# Side-chain replacements in a nanobody against a bacterial phosphoketolase

The surface this nanobody covers is a short helix, the loop after it and the start of a strand, with a second loop alongside. It mixes charged and aromatic side chains and belongs to a bacterial xylulose-5-phosphate/fructose-6-phosphate phosphoketolase.

Target sequence: MAREGYKVIDWASNDHGQEPDVVFAAAGTEPNLEALAGISILHKAFPDIKIRFINVVDILKLRSPKVDPRGLSDEEFNKLFTTDKPVIFGFHGYEDMIRDLFFNRANHNVYVHGYRENGDITTPFDMRVLSEMDRFHIAKDAAQAVLGDKAAEFAKEMDDKVAYHTAYIRENGDDIPEVQNWQWENIN

Starting nanobody: QVQLQESGGGLVEAGGSLRLSCLGSGLTDSLSSVGWFRQAPGKEREFVASIRISNGITNYADSVKGRFTISRDNAKNTVYLQMSSLKPEDTAVYYCAGMYKRRGAVWGQGTQVTVSS

A model of the two together, with the target as the first chain:
């Protein structure tokens, strides 16, 4: 019996069985949290964007069957990630692993946000911001990928959120209250 | 922006060999991997081979393993595909592609390989 190694998260998706406009995928606890928060931000700003969210439990199961016989067929992979829609992929590991997963598939429109060494100790959310895997960078990438220039004002808002966070940490030594107090709101 | 230029395509008899070249120019530091894809008439484009820039790890489609070799000249921004034991089924337009570290891919314009029986 083979486990799939992923789960489409219906309660955080609003594509309703249709082809999505954007796919969020995340592997690991913090990437999943930031993806959920980014989805919430994106949906609040652009409620008509169709979103699919995928929790990836086992990255290796996404490999091509040519590398691992238990991997997803191209048909299954394309049904999950589409052939051309933006995929925002958060991964608490080396980004090249995710890029390799997609490079030999049809869809190369993937935005990978992964681990980067950041030097000195800082707050938990700031570690994500320095790696650009935080909710604001993720929401910005998704909006720009789907809407192009129509996302310009939203992109600036996300940049302002990051700048505010950076200033807040410098002054207070702690993450912004918006991040600390964040809770999921239903989007479907 | 990155630009990729393929060369080395042509007509070859079954069992023969060709070497394709992919010359990169522009901001090639922005790429994580370079690879070759091919598209036969009426078929979807398919992966052939890739090489990761940072460490040279290669990947091959099963249909070409043992016959094709991808390699990179570190100094010349050039990636090669050495093709041997060519079959009529290898007939296609071959594209060089680069995977960006950040997002997306860049494509060359393609070079025709025709394998006659």
């Amino acid at each position: 019996m083979a486990r799939e190694g992923y789960k489409v998260i219906d309660w955080a998706s609003n594509d309703h069985g249709q082809e999505p406009d954007v796919v969020f995928a995340a592997a690991g606890t913090e990437p999943n949290l930031e993806a959920l928060a980014g989805i919430s931000i994106l949906h609040k700003a652009f409620p008509d964007i169709k979103i699919r969210f995928i929790n990836v439990v086992d990255i290796l199961k996404l490999r091509s069957p040519k590398v691992d016989p238990r991997g997803l067929s191209d048909e299954e992979f394309n049904k999950l990630f589409t052939t051309d829609k933006p995929v925002i992929f958060g991964f608490h590991g080396y980004e090249d692993m995710i890029r390799d997963l997609f490079f030999n598939r049809a869809n190369h429109n993937v935005y990978v946000h992964g681990y980067r060494e950041n030097g000195d100790i800082t707050t938990p959310f700031d570690m994500r911001v320095l790696s650009e895997m935080d909710r604001f960078h993720i929401a910005k990438d998704a909006a720009q990928a789907v809407l192009g220039d129509k996302a310009a004002e939203f992109a600036k808002e996300m940049d302002d959120k990051v700048a505010y966070h950076t200033a807040y940490i410098r002054e207070n030594g702690d993450d912004i209250p918006e991040v600390q107090n964040w809770q999921w709101e239903n989007i479907n | 922006q990155v630009q990729l230029q393929e060369s080395g395509g042509g007509l070859v008899e079954a069992g023969g060999s060709l070497r394709l070249s992919c010359l990169g120019s522009g901001l090639t530091d922005s790429l994580s991997s370079v690879g070759w894809f091919r598209q036969a008439p009426g078929k979807e484009r398919e992966f052939v081979a890739s090489i990761r820039i940072s460490n040279g790890i290669t990947n091959y489609a099963d249909s070409v393993k043992g016959r094709f070799t991808i390699s990179r000249d570190n100094a010349k921004n050039t990636v090669y595909l050495q093709m041997s034991s060519l079959k009529p089924e290898d007939t296609a337009v071959y594209y060089c592609a680069g995977m960006y570290k950040r997002r997306g891919a860049v494509w060359g314009q393609g070079t025709q390989v025709t394998v006659s029986s």

All structures and binding effects here are computed, not measured in a lab. Numbering runs sequentially along each chain, without an antibody scheme. Replacements are always in the binder, and each design is built on and compared with the best so far, the working design.

## S32->Y + R103->G

Binder S32, in CDR1, only grazes target D96 and R99, while R103, in CDR3, lies against target Y111 and hydrogen-bonds to it. The mutant should bind more avidly than the starting nanobody, and becomes the working design.

The pose shifts. Y32 rests against target D96 and R99 and hydrogen-bonds to D100, G103 keeps little contact, and binder S50 gains a hydrogen bond to the target's F103 backbone. Tyrosine plausibly reaches a helix that serine hardly could, though either replacement may contribute.

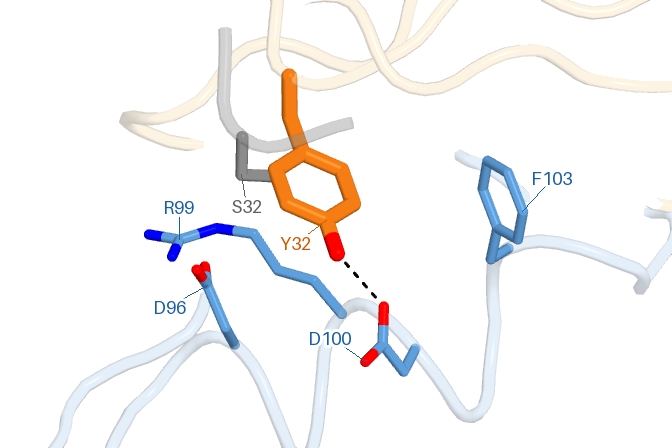
S32->Y near target D96, R99, D100 and F103, with the old side chain gray, the new one orange and target residues blue. Here and below, any dashes link polar atoms that lie close in one sampled model; the text goes by what most predictions agree on, which may be fewer bonds.

## Y32->S + A105->F

Binder Y32 holds those helix contacts, and A105, in CDR3, sits against target H108 and N109. This pair likely makes a looser binder than the working design.

F105 meets target F103 and H108, but S32 hardly reaches the helix, the pose moves and binder S50 loses its hydrogen bond. The new ring apparently fails to compensate, or is itself part of the problem.

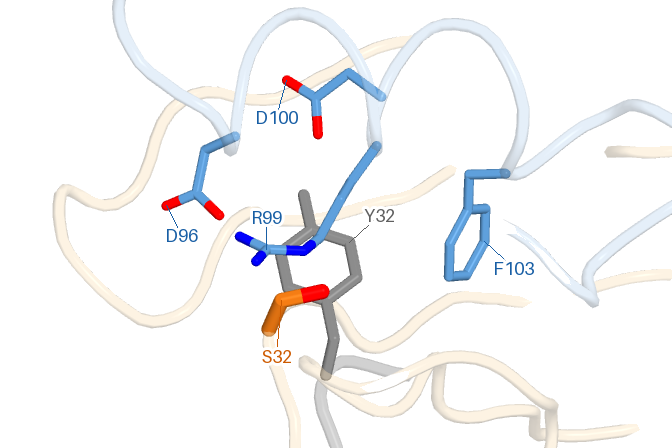
Y32->S beside target D96, R99, D100 and F103.

## A105->K

Here only the alanine against target H108 and N109 changes. The replacement produces much looser predicted binding.

K105 touches target H108 and hydrogen-bonds to its backbone. However, binder S50 loses its hydrogen bond, Y32 leaves target D96, and binder E44 approaches the like-charged target D84. Accommodating lysine seems to disturb more than its new bond repays.

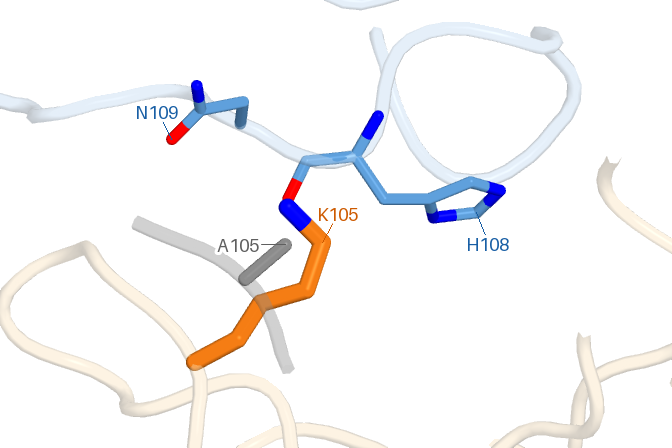
A105->K with target H108 and N109.

## G104->V

Binder G104, in CDR3, shares a backbone-to-backbone hydrogen bond with target V110. With valine there, the nanobody is expected to bind far less readily.

No reliable placement emerges. Glycine permits close backbone approach and unusual backbone angles, and branched valine probably interferes with one or both.

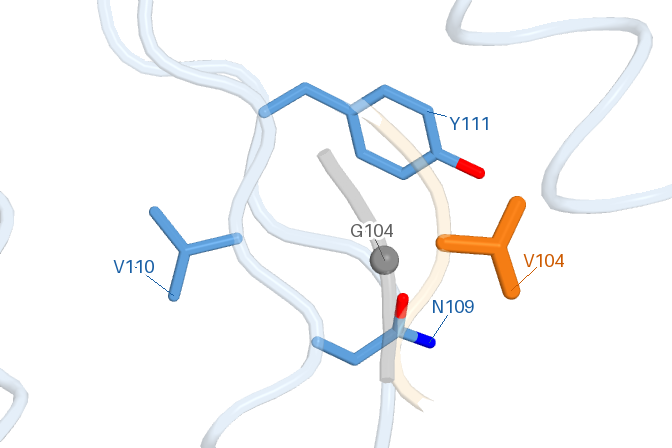
G104->V next to target N109, V110 and Y111.

## N59->W

Binder N59, in CDR2, touches target F103 and N104. The N59->W mutant should bind more avidly, and is carried forward.

Tryptophan keeps those neighbors and extends to target S64, K66 and V67, while binder M99 picks up target V110. The broad indole likely bridges the main patch and the second loop, covering valine and the hydrocarbon part of lysine.

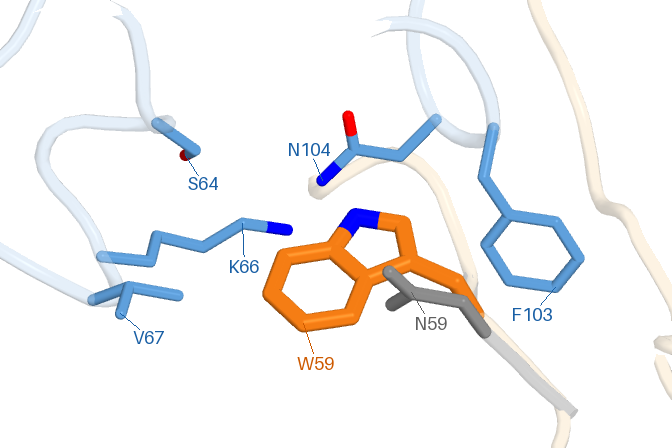
N59->W among target S64, K66, V67, F103 and N104.

## Y32->L + S33->T

Binder Y32 contacts target D96, R99 and D100, and S33 touches target F103. Together the replacements likely make a far looser binder.

The complex cannot be modelled with confidence. Leucine lacks tyrosine's ring and hydroxyl, and threonine adds a branch near the target, but this design cannot separate their effects.

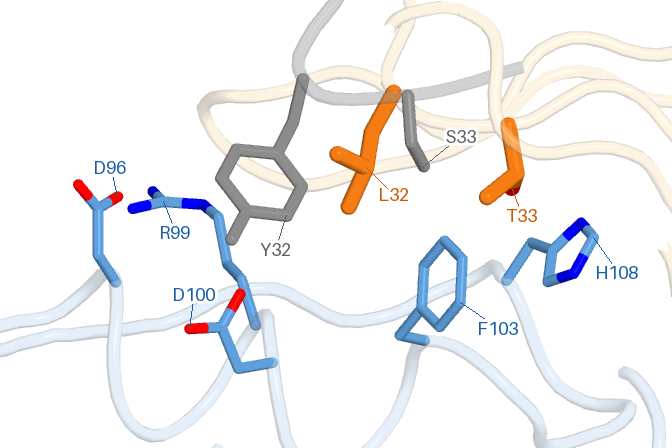
Y32->L + S33->T near target D96, R99, D100, F103 and H108.

## Y32->K + S50->Y + R52->Y + M99->I

Binder Y32 and R52 both engage target D100, the latter through a salt bridge. S50 and R52 touch target F103, and M99 lies among target R99, F102, H108 and V110. This set produces much looser computed binding.

No dependable pose results. With both D100 partners altered and the central contacts reshaped, no single replacement can be blamed.

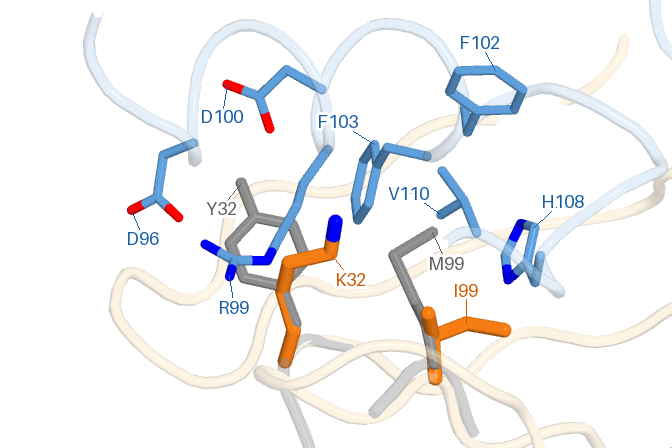
M99->I and Y32->K, laid onto the earlier pose, with target D96, R99, D100, F102, F103, H108 and V110.

## Y32->L + R52->T

Binder Y32 hydrogen-bonds to target D100, while R52 pairs with its charge and touches target F103. The altered nanobody is predicted to bind far less readily.

Its position is uncertain. Leucine cannot hydrogen-bond through its side chain and threonine is short and neutral, so the aspartate is probably left unpartnered.

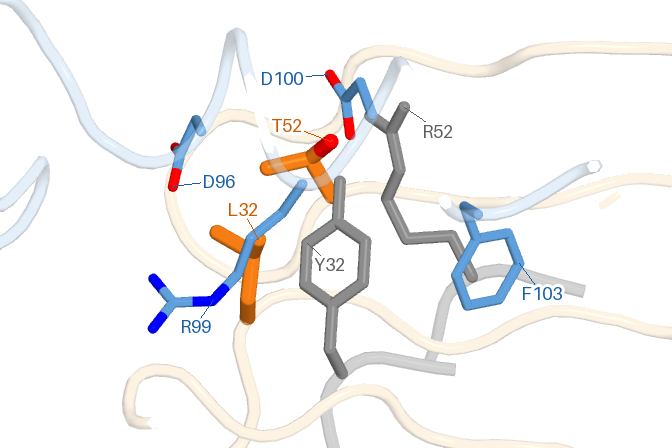
Y32->L + R52->T beside target D96, R99, D100 and F103.

## S33->N + R52->N + R102->M + G103->A

Binder S33 and R52 touch target F103, and R52 bridges to D100. Binder R102 brushes target Y111 and E132, and G103 brushes V110 and Y111. The mutant should bind much less avidly.

It finds no convincing pose. Losing the salt bridge is a reasonable suspect, though the other replacements cloud the cause.

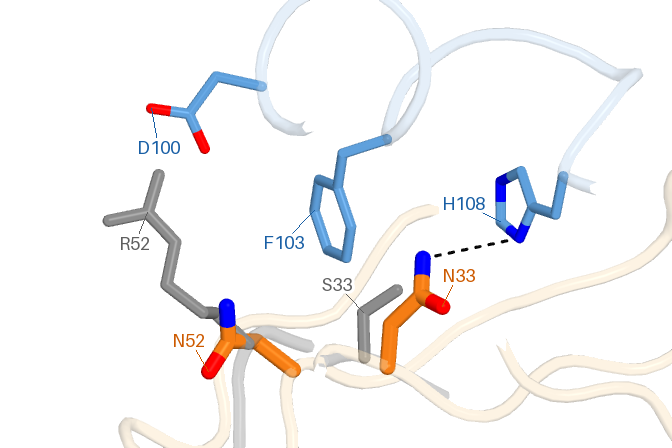
S33->N and R52->N with target D100, F103 and H108.

## S50->D

Binder S50, in CDR2, sits against target F103 and hydrogen-bonds to its backbone. Aspartate likely makes a looser binder.

D50 still touches F103, but hydrogen-bonds to target H108 instead. The exchange may be poor because it gives up the backbone bond and partly buries a charge beside an aromatic ring.

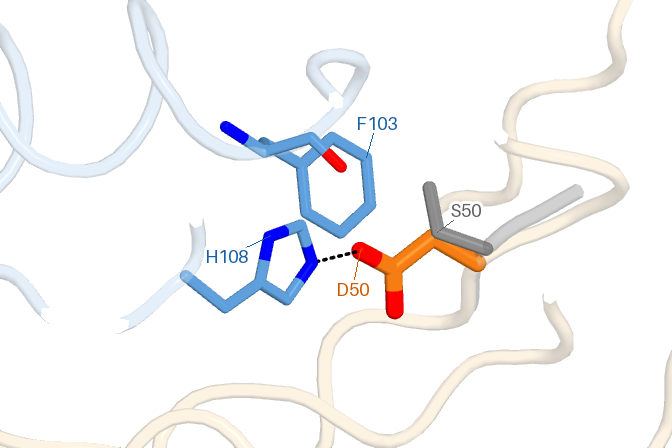
S50->D beside target F103 and H108.

## Y32->L

This time only the tyrosine contacting target D96, R99 and D100 changes. Leucine produces far looser predicted binding.

No trustworthy pose remains, so this replacement could account for both earlier designs containing it. The lost hydroxyl is unlikely to be the whole reason, since serine, alongside A105->F, was less damaging. A branched, greasy side chain may also suit this charged surface badly.

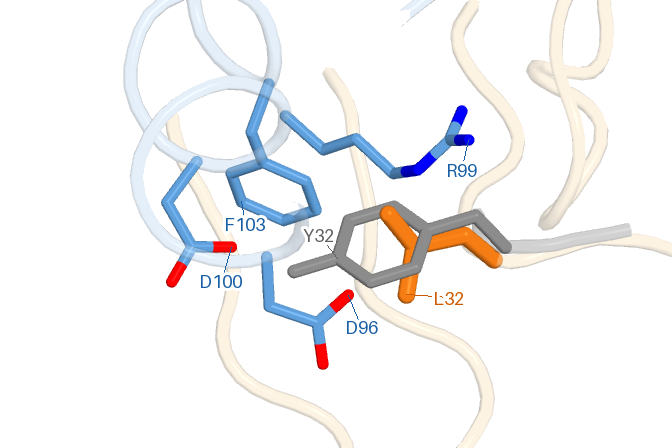
Y32->L facing target D96, R99, D100 and F103.

## T28->P + S33->N + I51->Y + I53->L

Binder S33 touches target F103 and I51 skims it, while T28 and I53 make no lasting contact. With these replacements the nanobody is expected to bind more readily, and it becomes the working design.

N33 keeps target F103 and adds a hydrogen bond to H108. Binder Y32 and M99 also gain F103, as R52 releases it. The longer amide is an attractive explanation, but P28, Y51 and L53, despite lacking steady contacts, could help by shaping the loops.

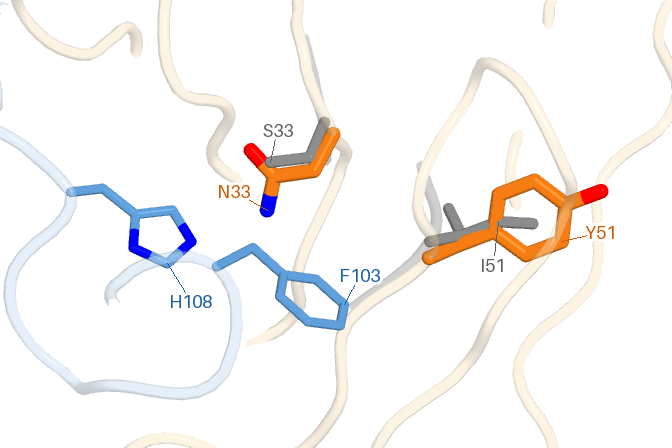
S33->N and I51->Y with target F103 and H108.

## Y32->D + R52->H + G98->T + A105->N

Binder Y32 covers target D96, R99 and F103 and, like R52, bonds to D100. Binder A105 rests on target H108, which G98 just reaches. This mutant should bind far less avidly.

The model cannot place it reliably. Adding an acid near target D96 and D100 while removing arginine plausibly causes repulsion, though the CDR3 replacements may also matter.

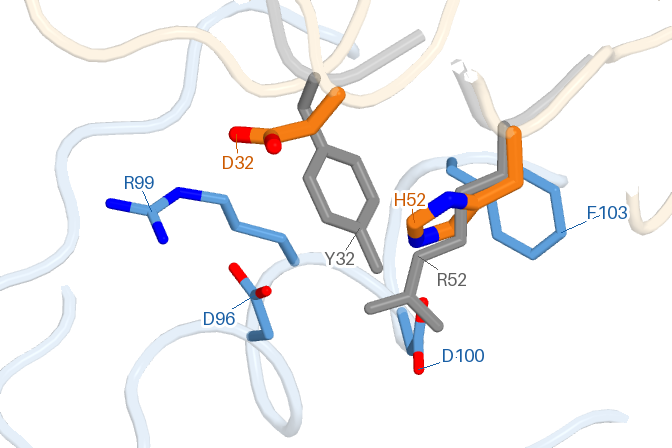
Y32->D and R52->H, overlaid on the earlier pose, near target D96, R99, D100 and F103.

## G98->T

Binder G98, in CDR3, has only a glancing contact with target H108. Threonine likely makes a much looser binder.

T98 has no steady target contact. Elsewhere, binder S50 loses its hydrogen bond and W59 leaves target S64 and K66. Binder R102 gains a salt bridge to target E132 but nears the like-charged target R116. The effect looks indirect, perhaps through an altered CDR3 shape.

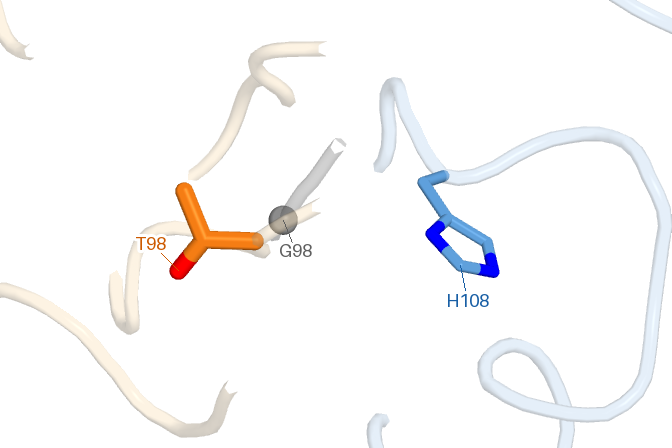
G98->T near target H108.

## Y100->F + G103->K + G104->R + A105->N

Binder Y100 and G103 skim target V110, with G103 also near Y111. G104 bonds to the V110 backbone, and A105 touches target H108. The combination produces much looser modelled binding.

No pose is well supported. Replacing G104 is a likely contributor, given the valine result, but it is not isolated here.

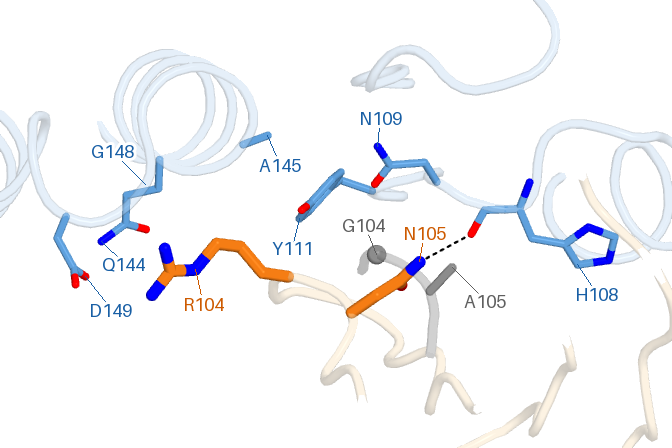
G104->R and A105->N with target H108, N109, Y111, Q144, A145, G148 and D149.

## S50->Y + G103->V

Binder S50 hydrogen-bonds to the target's F103 backbone, while binder G103 lightly contacts target V110 and Y111. The nanobody is now predicted to bind far less readily.

Its placement is unresolved. Tyrosine may be too large for serine's spot, and valine may constrain CDR3, with either potentially responsible.

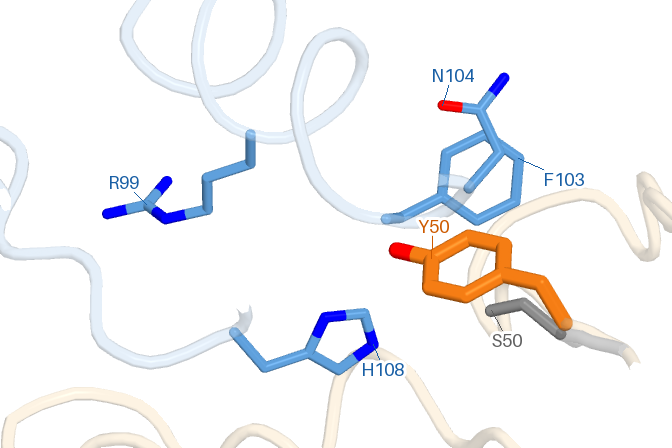
S50->Y, superimposed on the earlier pose, among target R99, F103, N104 and H108.

## Y32->M + S50->R

Binder Y32 and S50 both touch target F103, hydrogen-bonding to target D100 and the F103 backbone respectively. The mutant should bind much less avidly.

No credible complex emerges. Methionine cannot replace the hydroxyl and arginine probably crowds the interface, though their shares are unknown.

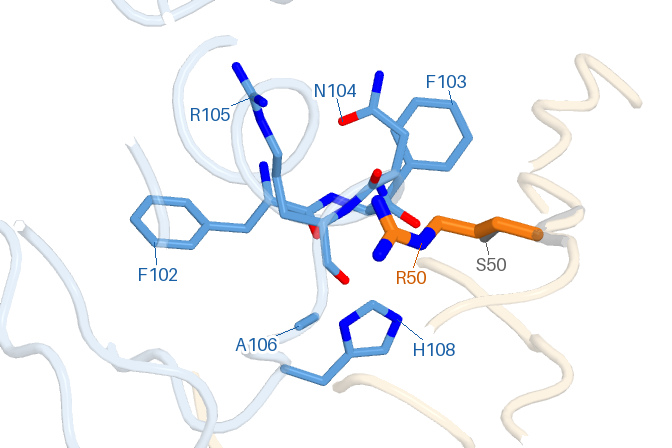
S50->R, laid onto the earlier pose, with target F102, F103, N104, R105, A106 and H108.

## W59->R + Y100->F + G103->K + G104->H

Binder W59 spans target S64, K66, V67, F103 and N104. Binder Y100 and G103 graze the target strand, where G104 bonds to V110. These replacements likely make a far looser binder.

The pose is again uncertain. Arginine would trade the indole for a positive charge near target K66, but losing G104 might suffice by itself.

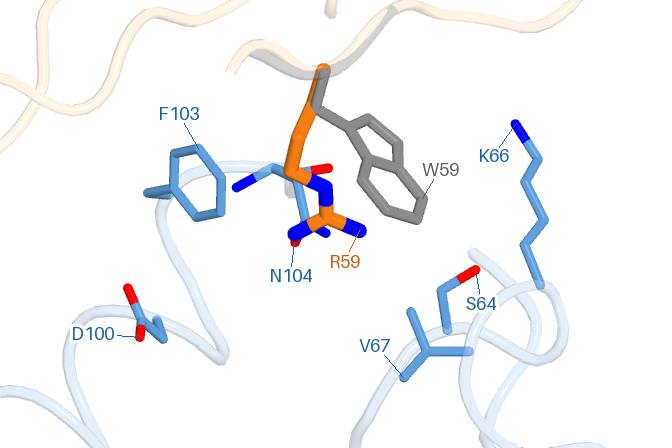
W59->R, overlaid on the earlier pose, near target S64, K66, V67, D100, F103 and N104.

## What this target wants from a binder

The best design overall carries T28->P + S32->Y + S33->N + I51->Y + I53->L + N59->W + R103->G. It is predicted to bind far better than the starting nanobody, with a confidently modelled interface.

Final nanobody: QVQLQESGGGLVEAGGSLRLSCLGSGLPDSLYNVGWFRQAPGKEREFVASYRLSNGITWYADSVKGRFTISRDNAKNTVYLQMSSLKPEDTAVYYCAGMYKRGGAVWGQGTQVTVSS

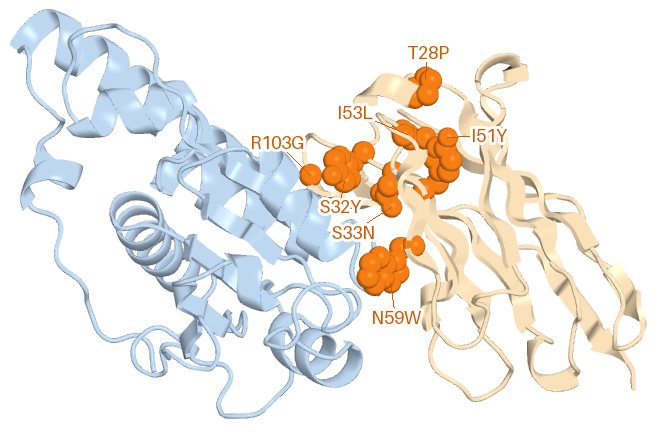
The whole final complex, with the target pale blue, the binder pale orange and side chains that differ from the start as orange spheres.

The predictions favor surrounding target F103 with binder Y32, N33, S50, W59 and M99. Position 32 suits tyrosine, whose ring covers the helix while its hydroxyl joins R52 at target D100. Position 50 suits a small, neutral hydrogen-bonding residue, and 59 a broad aromatic reaching the second loop. Asparagine at 33 offers a bond to target H108, although its benefit, like the need for R52 and M99, is never tested alone.

In CDR3, the predictions favor glycine at 98, glycine at 104 for backbone pairing with target V110, and a small alanine at 105 against target H108. They argue against leucine at 32, aspartate at 50, lysine at 105 and branched side chains at 98 or 104, even when the replacement brings a new hydrogen bond or salt bridge.